Engineer: The target is a DUF2383 domain-containing protein from Gallaecimonas, and the sequence here may be only one domain of it. The binder is a nanobody of 126 residues.
Target sequence: MRFKTVRDLIDHLAEAHLALSKLYQRLANHIDAERTRMMLHYLVDHEKGLSGQYSDYLKAHHSALDAWFDKAQDSDFIKKLTYVDLPGGASQQDVLALALKLDNQLLEEIEALVPLCPGQESRQVLEGTLKLAREAQHQFVHQTMRMQDL
Starting binder sequence: QVQLVESGGGLVQAGDSLRLSCAASGRTSGIGAMAWFRQAPGKEREFVAAIADIGSSTYYADSVRGRFTISKDNAKNTVNLRMNSLKSEDTAIYYCAADDFALIGGRDNPDLYDYWGQGTQVTVSS

The two are predicted to dock like this:
């Protein structure tokens, strides 16, 4: 996906997190251990909720969203998710490691665009986007670690 | 931004064993899988073995299953291929490959790997 504006990035994040929700459901369908499946089901709901939060963020910041980045960016993140899988015997730790690796790639996409913002208002929107993304990551890491203690 | 360097190739006799190593350097934290491919003269590059970062799952082509073992040393960012019971048909240039995503599926498809080494020659004489 190619994006040129802040709106394009946030639309991409909403789509990407919905695709992550679908990925985690697909993985859960062939995981052997119930506790590992439960962690994937939590991630399904987490990612679907986060996708909705990015959609809501679009509604709240409409004027800064049409700012153009200094150069267009490409992402094949969603396309590459079709090649992500886990073996049936995967552990809760394997699920957490996968979720972090995928989420960190989206964080890196946001971080790479902050210096390309043409002005302060668009930069503040991206910094808010990055804060939302980091807080969401902290939330799922904390919750999945609590699930491992059960 | 990842560099891959193979080592351990050479000339051996049929039935011998050989160990190949692939050292990764640069931005290695993003690597999802590492693999070995091989190419004999006049043939297309073929999959040999792969190891995924997450879950440490290993995968083998049918032609090498039971004879070859792939492993990784995370402390050294190194992937190894132990080749036992070598046959003349194992003669090829062996290439190390790595992806920069969380790829676990499609590991036998060379088009999904982002980084390639220069290769190391393995020659098995009868």
What does the site look like, and how far can the structures be trusted?

Analyst: The site is mostly helical surface, with a short loop beside it. It mixes greasy residues (F77, L81, L98, L102) with the lysines K80 and K101, while Y83, V84 and D85 lie where helix gives way to loop. Numbering simply runs along each chain, without an antibody scheme.

In the starting model, CDR3 does most of the work. Binder D100 forms a salt bridge with target K80. Binder F101 is buried among target F77, K80, L81, V84, L102 and Q105. Binder I104 and G105 hydrogen-bond through their backbones to the backbone of target Y83, and binder L103 and L112 rest on that tyrosine. From CDR2, binder I54 sits against target D94, A97, L98 and K101, and in CDR1 the backbone of binder I31 hydrogen-bonds to K101. All of this is computed: the structures are models, and every change in binding is a forecast that no experiment has checked.

Engineer: The first step is S29W + I104W, one mutation in CDR1 and one in CDR3. What happens?

Analyst: The double mutant is expected to be a weaker binder, so the reference stays as it is. Before the change, binder S29 only grazes target K101, but I104 bonds to the backbone of Y83 and packs against D85. Neither tryptophan can be placed with confidence. Their bulk may be hard to fit, though the pair doesn't show which one does the harm.

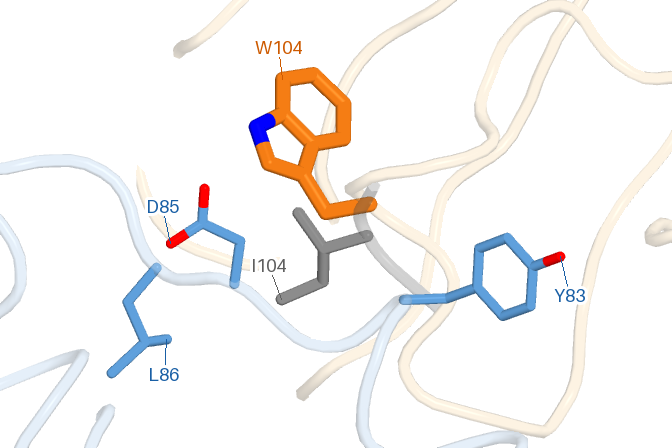
Close-up of I104W with target Y83, D85 and L86; the old side chain is gray, the new one orange and the target's residues blue. These views use one predicted model apiece and draw its polar contacts as dashes; a bond that most other predictions lack is treated as absent in the text.

Engineer: Next is S57T + D114N, in CDR2 and CDR3.

Analyst: Predicted binding is about level, and the reference is kept. Binder S57 lightly touches target P87, and threonine does the same. Binder D114 lightly touches target K80, and so does asparagine. Losing the negative charge at 114 probably costs little here because the contact is so slight to begin with.

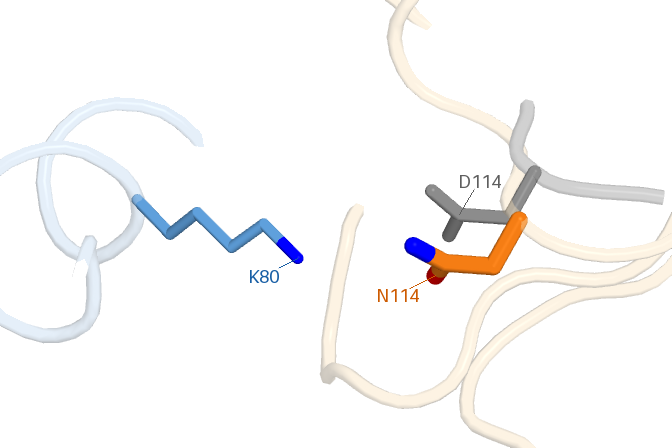
Close-up of D114N beside target K80.

Engineer: Then G30E, in CDR1. Does an acid there change anything?

Analyst: No clear change is predicted, and the reference stands. Glycine 30 only brushes target K101; with glutamate, the backbone at this position hydrogen-bonds to that lysine. Against that, the new negative charge lies close to target E108, and binder F101 loses its packing on V84. The repulsion between like charges may offset the added bond.

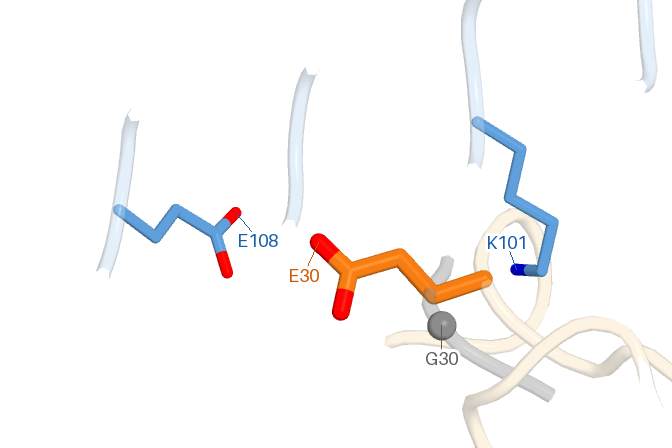
Close-up of G30E with target K101 and E108.

Engineer: The next step is I31F + L112K, again pairing CDR1 with CDR3.

Analyst: The modelled interface deteriorates, and neither mutation is carried forward. In the reference, the backbone of binder I31 bonds to target K101, and L112 rests on Y83. Neither replacement settles into a trustworthy position. Lysine puts a charge where a greasy side chain lay against an aromatic ring, which may contribute, but the two mutations aren't separated.

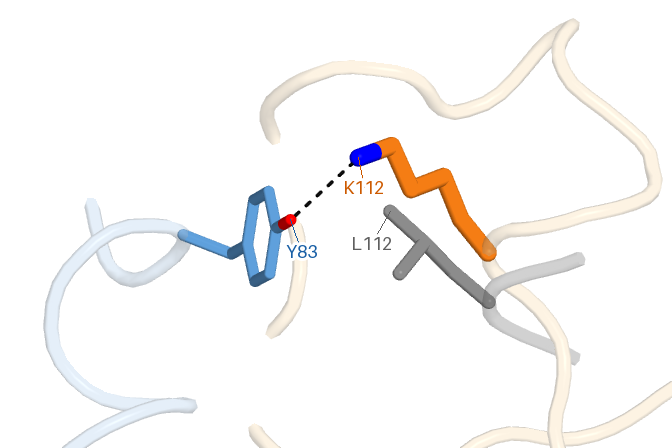
Close-up of L112K beside target Y83.

Engineer: Back to CDR1 for G30Y.

Analyst: This one is predicted to bind about as tightly as the reference, which is retained. Tyrosine makes only light contact with target K101, N104 and E108. Elsewhere, binder R27 gains a salt bridge with E108, yet no overall benefit is forecast. The contacts don't explain why that bridge adds so little.

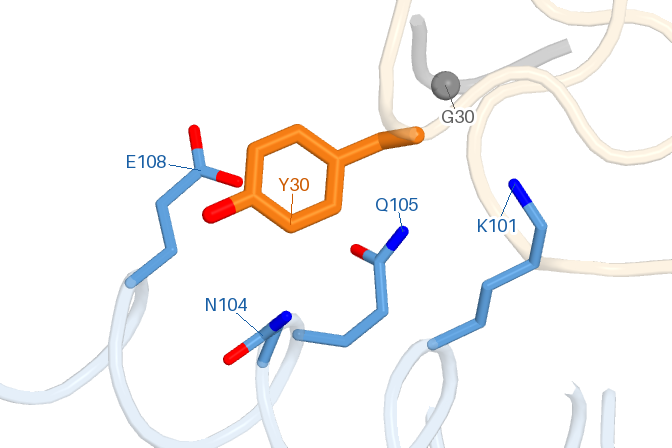
Close-up of G30Y with target K101, N104, Q105 and E108.

Engineer: What about S29T + A102V, in CDR1 and CDR3?

Analyst: Again there is no meaningful predicted difference, so the reference is unchanged. Threonine 29 grazes target K101 just as serine does. Valine 102 does more than alanine: it still packs on K101 and now reaches L98 and L102 as well. Binder R27 also picks up a salt bridge with target E108. Why these additions bring no forecast gain isn't clear from the contacts.

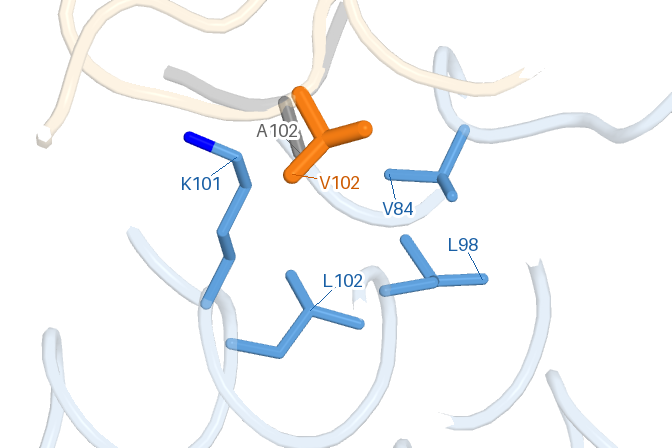
Close-up of A102V with target V84, L98, K101 and L102.

Engineer: Now S57P, in CDR2.

Analyst: The forecast is neutral, and the reference keeps its serine. Proline loses even the faint touch that binder S57 has on target P87. A contact that marginal probably leaves little to lose.

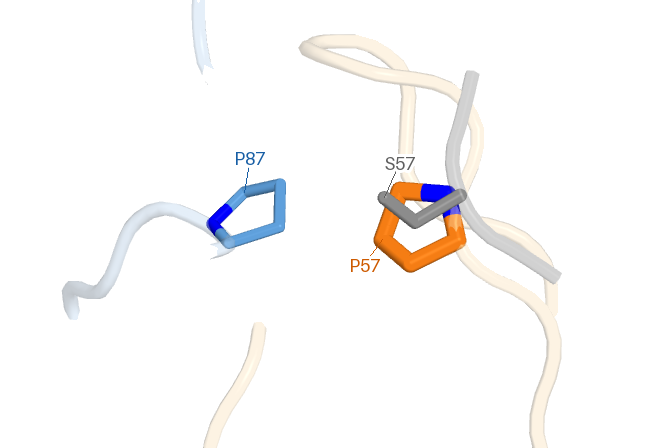
Close-up of S57P beside target P87.

Engineer: The next step is F101R, in the middle of CDR3.

Analyst: A predicted loss, so F101 stays in the reference. The phenylalanine packs against target F77, K80, L81, V84, L102 and Q105, a largely greasy setting. Arginine has no reliable placement there. A likely reason is that it swaps an aromatic side chain for a positive charge in a spot that already holds a lysine.

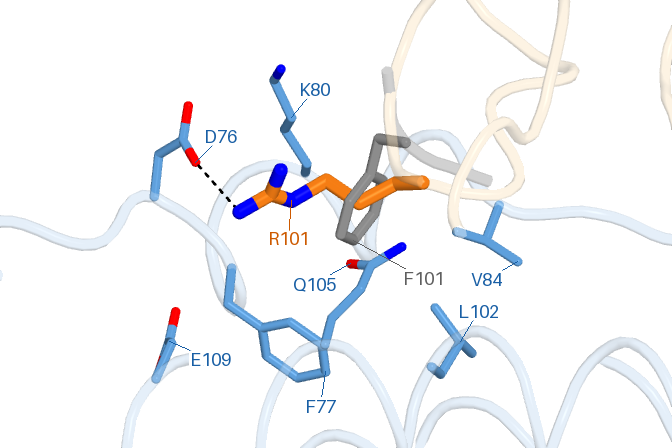
Close-up of F101R with target D76, F77, K80, V84, L102, Q105 and E109.

Engineer: Then A33V, in CDR1.

Analyst: This mutant is expected to be a much stronger binder, and it becomes the new reference. Position 33 has no steady contact with the target before or after, so any effect must be indirect. What changes is CDR3: binder D99 forms a salt bridge with target K80, L103 packs on K80, and the backbone of L112 hydrogen-bonds to K80. The larger valine may help settle the binder's loops, but the contacts show only the result, not the route.

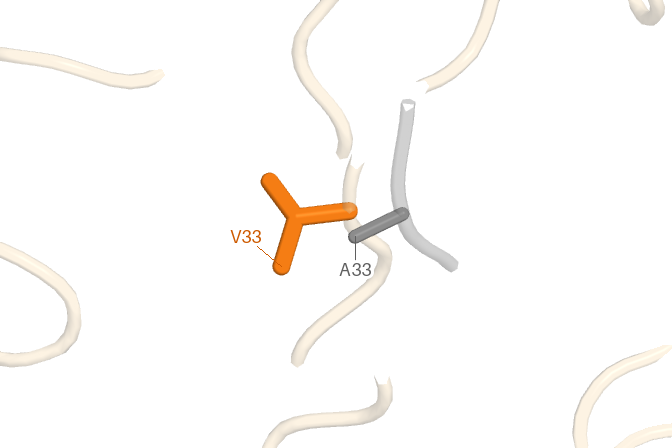
Close-up of A33V, where no target residue is close enough to be drawn.

Engineer: With A33V in place, the next step is G55N + L112F, in CDR2 and CDR3.

Analyst: The pair is predicted to bind far more weakly, and the reference remains the A33V design. Binder G55 only skims target D94, whereas L112 now bonds to K80 through its backbone and packs on Y83. Neither new side chain is placed with confidence. Phenylalanine's extra size could disturb a well-used position, but the blame can't be divided between the two mutations.

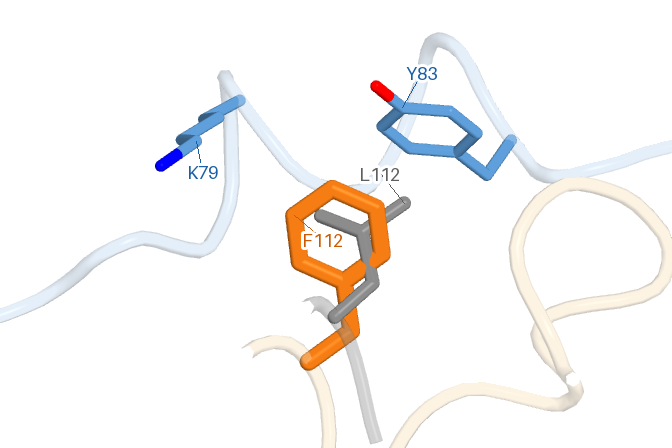
Close-up of L112F with target K79 and Y83.

Engineer: Next comes I54P, in CDR2.

Analyst: The modelled interface deteriorates badly, and I54 is kept. In the reference, this isoleucine packs on target D94, A97 and L98. Proline finds no dependable position. It is smaller and stiffens the backbone, so it probably can't replace what isoleucine provides. The mutation is tested alone, which ties the predicted loss to this position.

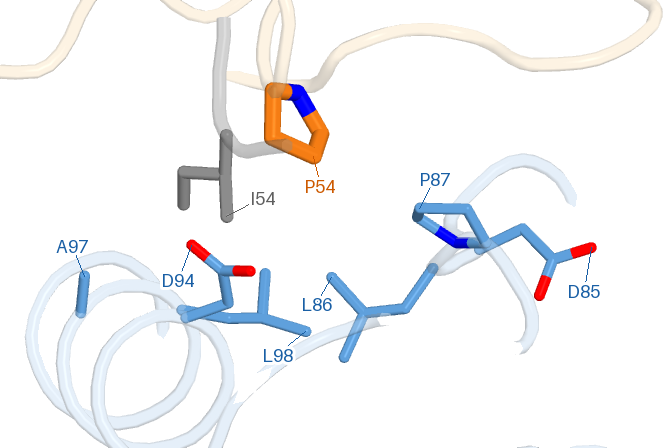
Close-up of I54P with target D85, L86, P87, D94, A97 and L98.

Engineer: How does A52F + A102L do, with one mutation in CDR2 and one in CDR3?

Analyst: A predicted gain, and both mutations join A33V in the reference. Phenylalanine 52, like the alanine before it, has no steady contact with the target. Leucine 102 trades alanine's light touches on target Y83, V84 and D85 for real packing on L98, a greasy match that may help. Binder I54 also gains packing on K101, while I31 loses its backbone bond to that lysine. How much each mutation contributes is unknown.

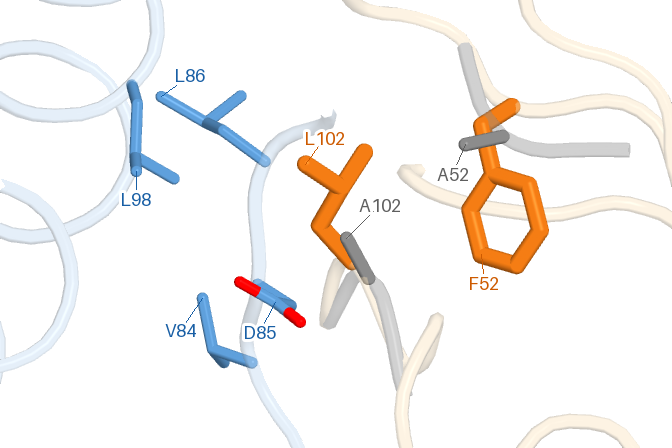
Close-up of A102L and A52F with target V84, D85, L86 and L98.

Engineer: Now G105R, in CDR3.

Analyst: It is expected to be a stronger binder still, so R105 enters the reference. The backbone bond between position 105 and target Y83 survives. Where glycine had no side chain to offer, arginine packs on target R26, Y83 and D85. That added surface is the probable benefit, even though the new positive charge sits near that of R26 and binder I54 gives up its packing on K101.

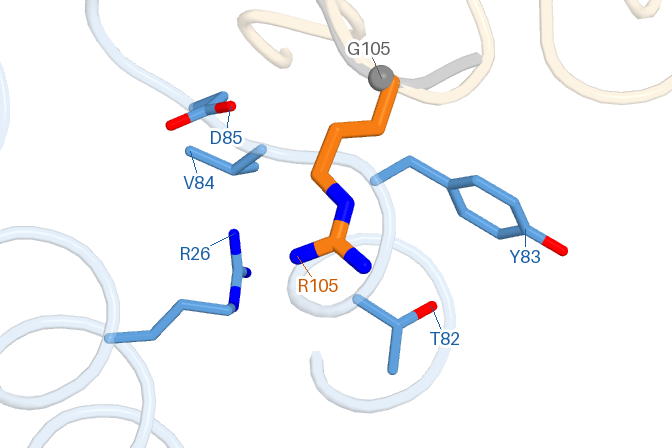
Close-up of G105R with target R26, T82, Y83, V84 and D85.

Engineer: The next step is D99F + D100W, two neighbours in CDR3.

Analyst: Binding is predicted to be far weaker, and both aspartates remain. Binder D99 holds the salt bridge with target K80, while D100 lightly touches K101 and Q105. Neither aromatic replacement can be positioned with any certainty. Removing two negative charges from a lysine-rich patch is a plausible cause, though the pair doesn't show how much each aspartate matters.

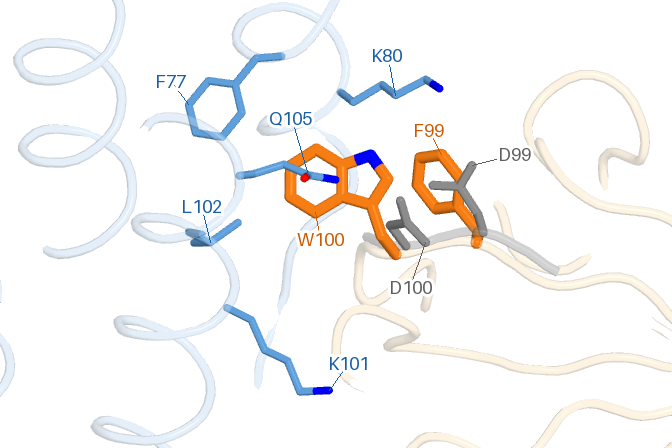
Close-up of D100W and D99F with target F77, K80, K101, L102 and Q105.

Engineer: Then S57V + G106L, in CDR2 and CDR3.

Analyst: A large predicted loss, and the reference is unchanged. Both original residues make only faint contacts, S57 with target P87 and G106 with Y83, and neither replacement has a confident position. Position 57 accepted threonine and proline in earlier backgrounds, so the bulkier side chain at 106 is the likelier problem. That remains an inference, since G106L is never tried alone.

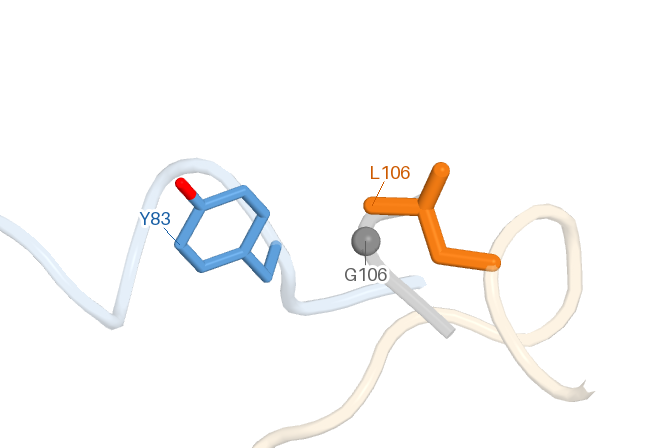
Close-up of G106L beside target Y83.

Engineer: What does R105L do, at the position that has just become arginine?

Analyst: Little or nothing, according to the prediction, and the reference keeps R105. Leucine retains the backbone bond to target Y83 and still packs on Y83 and D85; only the contact with R26 disappears. This suggests that a sizeable side chain matters more here than a positive charge.

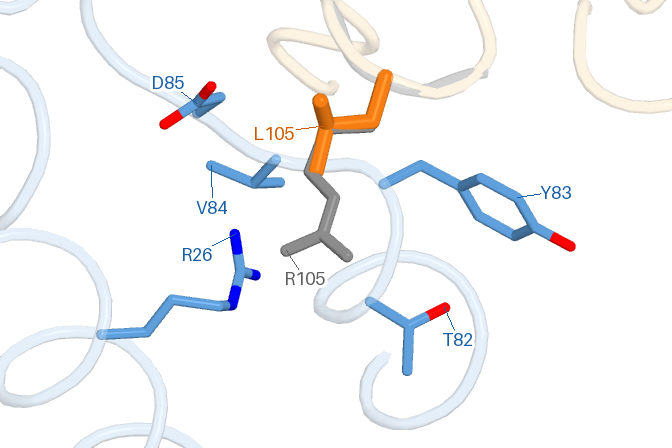
Close-up of R105L with target R26, T82, Y83, V84 and D85.

Engineer: Next is L103K + D114T, both in CDR3.

Analyst: The double mutant is expected to be a much weaker binder and is not carried forward. Binder L103 lightly touches target K80 and Y83. D114 now forms a salt bridge with K80, despite lying near the like charge of target D76. Neither replacement is confidently placed. One mutation brings a positive charge towards K80 and the other removes a negative one, so both may hurt, but their shares can't be told apart.

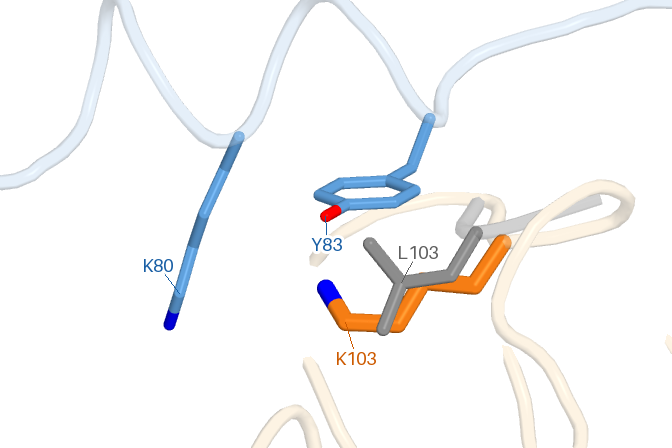
Close-up of L103K with target K80 and Y83.

Engineer: And G55H, in CDR2?

Analyst: Predicted binding holds steady, and the reference keeps its glycine. Histidine packs on target P87 and D94 and hydrogen-bonds to D94, where glycine only touches D94 lightly. On paper that is a richer set of contacts, and they don't explain why no gain is forecast.

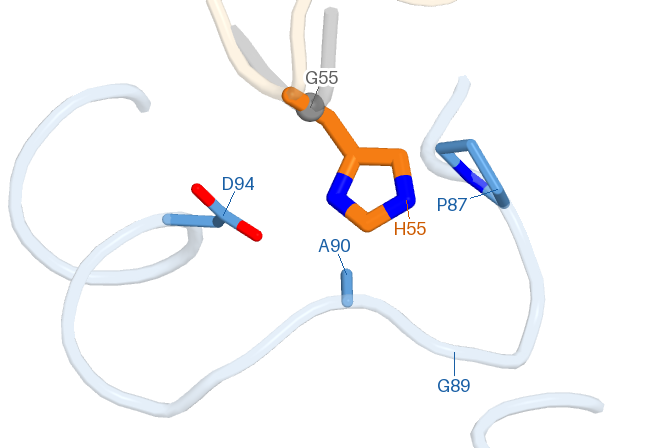
Close-up of G55H with target P87, G89, A90 and D94.

Engineer: Which design comes out best overall, and what does it carry?

Analyst: The best is the reference after G105R, with A33V + A52F + A102L + G105R relative to the start. It is expected to be a far stronger binder than the starting design, and its interface is modelled with confidence.
Final binder sequence: QVQLVESGGGLVQAGDSLRLSCAASGRTSGIGVMAWFRQAPGKEREFVAAIFDIGSSTYYADSVRGRFTISKDNAKNTVNLRMNSLKSEDTAIYYCAADDFLLIRGRDNPDLYDYWGQGTQVTVSS

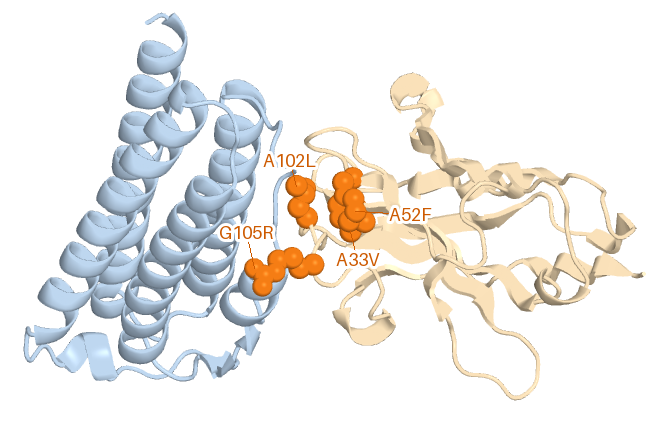
The whole final complex, with the target pale blue, the binder pale orange, and the side chains that differ from the start as orange spheres.

Engineer: So what does this target want from a binder?

Analyst: The predictions favor a CDR3 that brings negative charge to target K80 and greasy surface to the residues around it. In the final model, binder D99 and D114 both form salt bridges with that lysine. Keeping acids there looks sensible, with some doubt: the harmful changes at these positions came in pairs, and D114N made no difference while D114 was only grazing K80.

Position 101 favors a large aromatic side chain, and arginine alone is predicted to hurt. Position 54 favors isoleucine against target D94, A97 and L98, and proline should be avoided. Leucine at 102 can pack on target L98, though its predicted benefit arrived together with A52F. At 105, arginine and leucine score alike in the forecasts, so side-chain bulk beside target Y83 and D85 seems to count more than charge.

I104 and L112 are best left alone. Every replacement tried there accompanies a predicted loss, but always alongside another mutation. The same caution applies to bulk at 106 and to lysine at 103.

Positions 30, 55 and 57 look more forgiving. Glutamate or tyrosine at 30, histidine at 55, and threonine or proline at 57 change little, so they offer room for variation rather than obvious gains. Finally, A33V is a reminder to look beyond direct contacts: a residue that never steadily touches the target comes with one of the largest predicted improvements.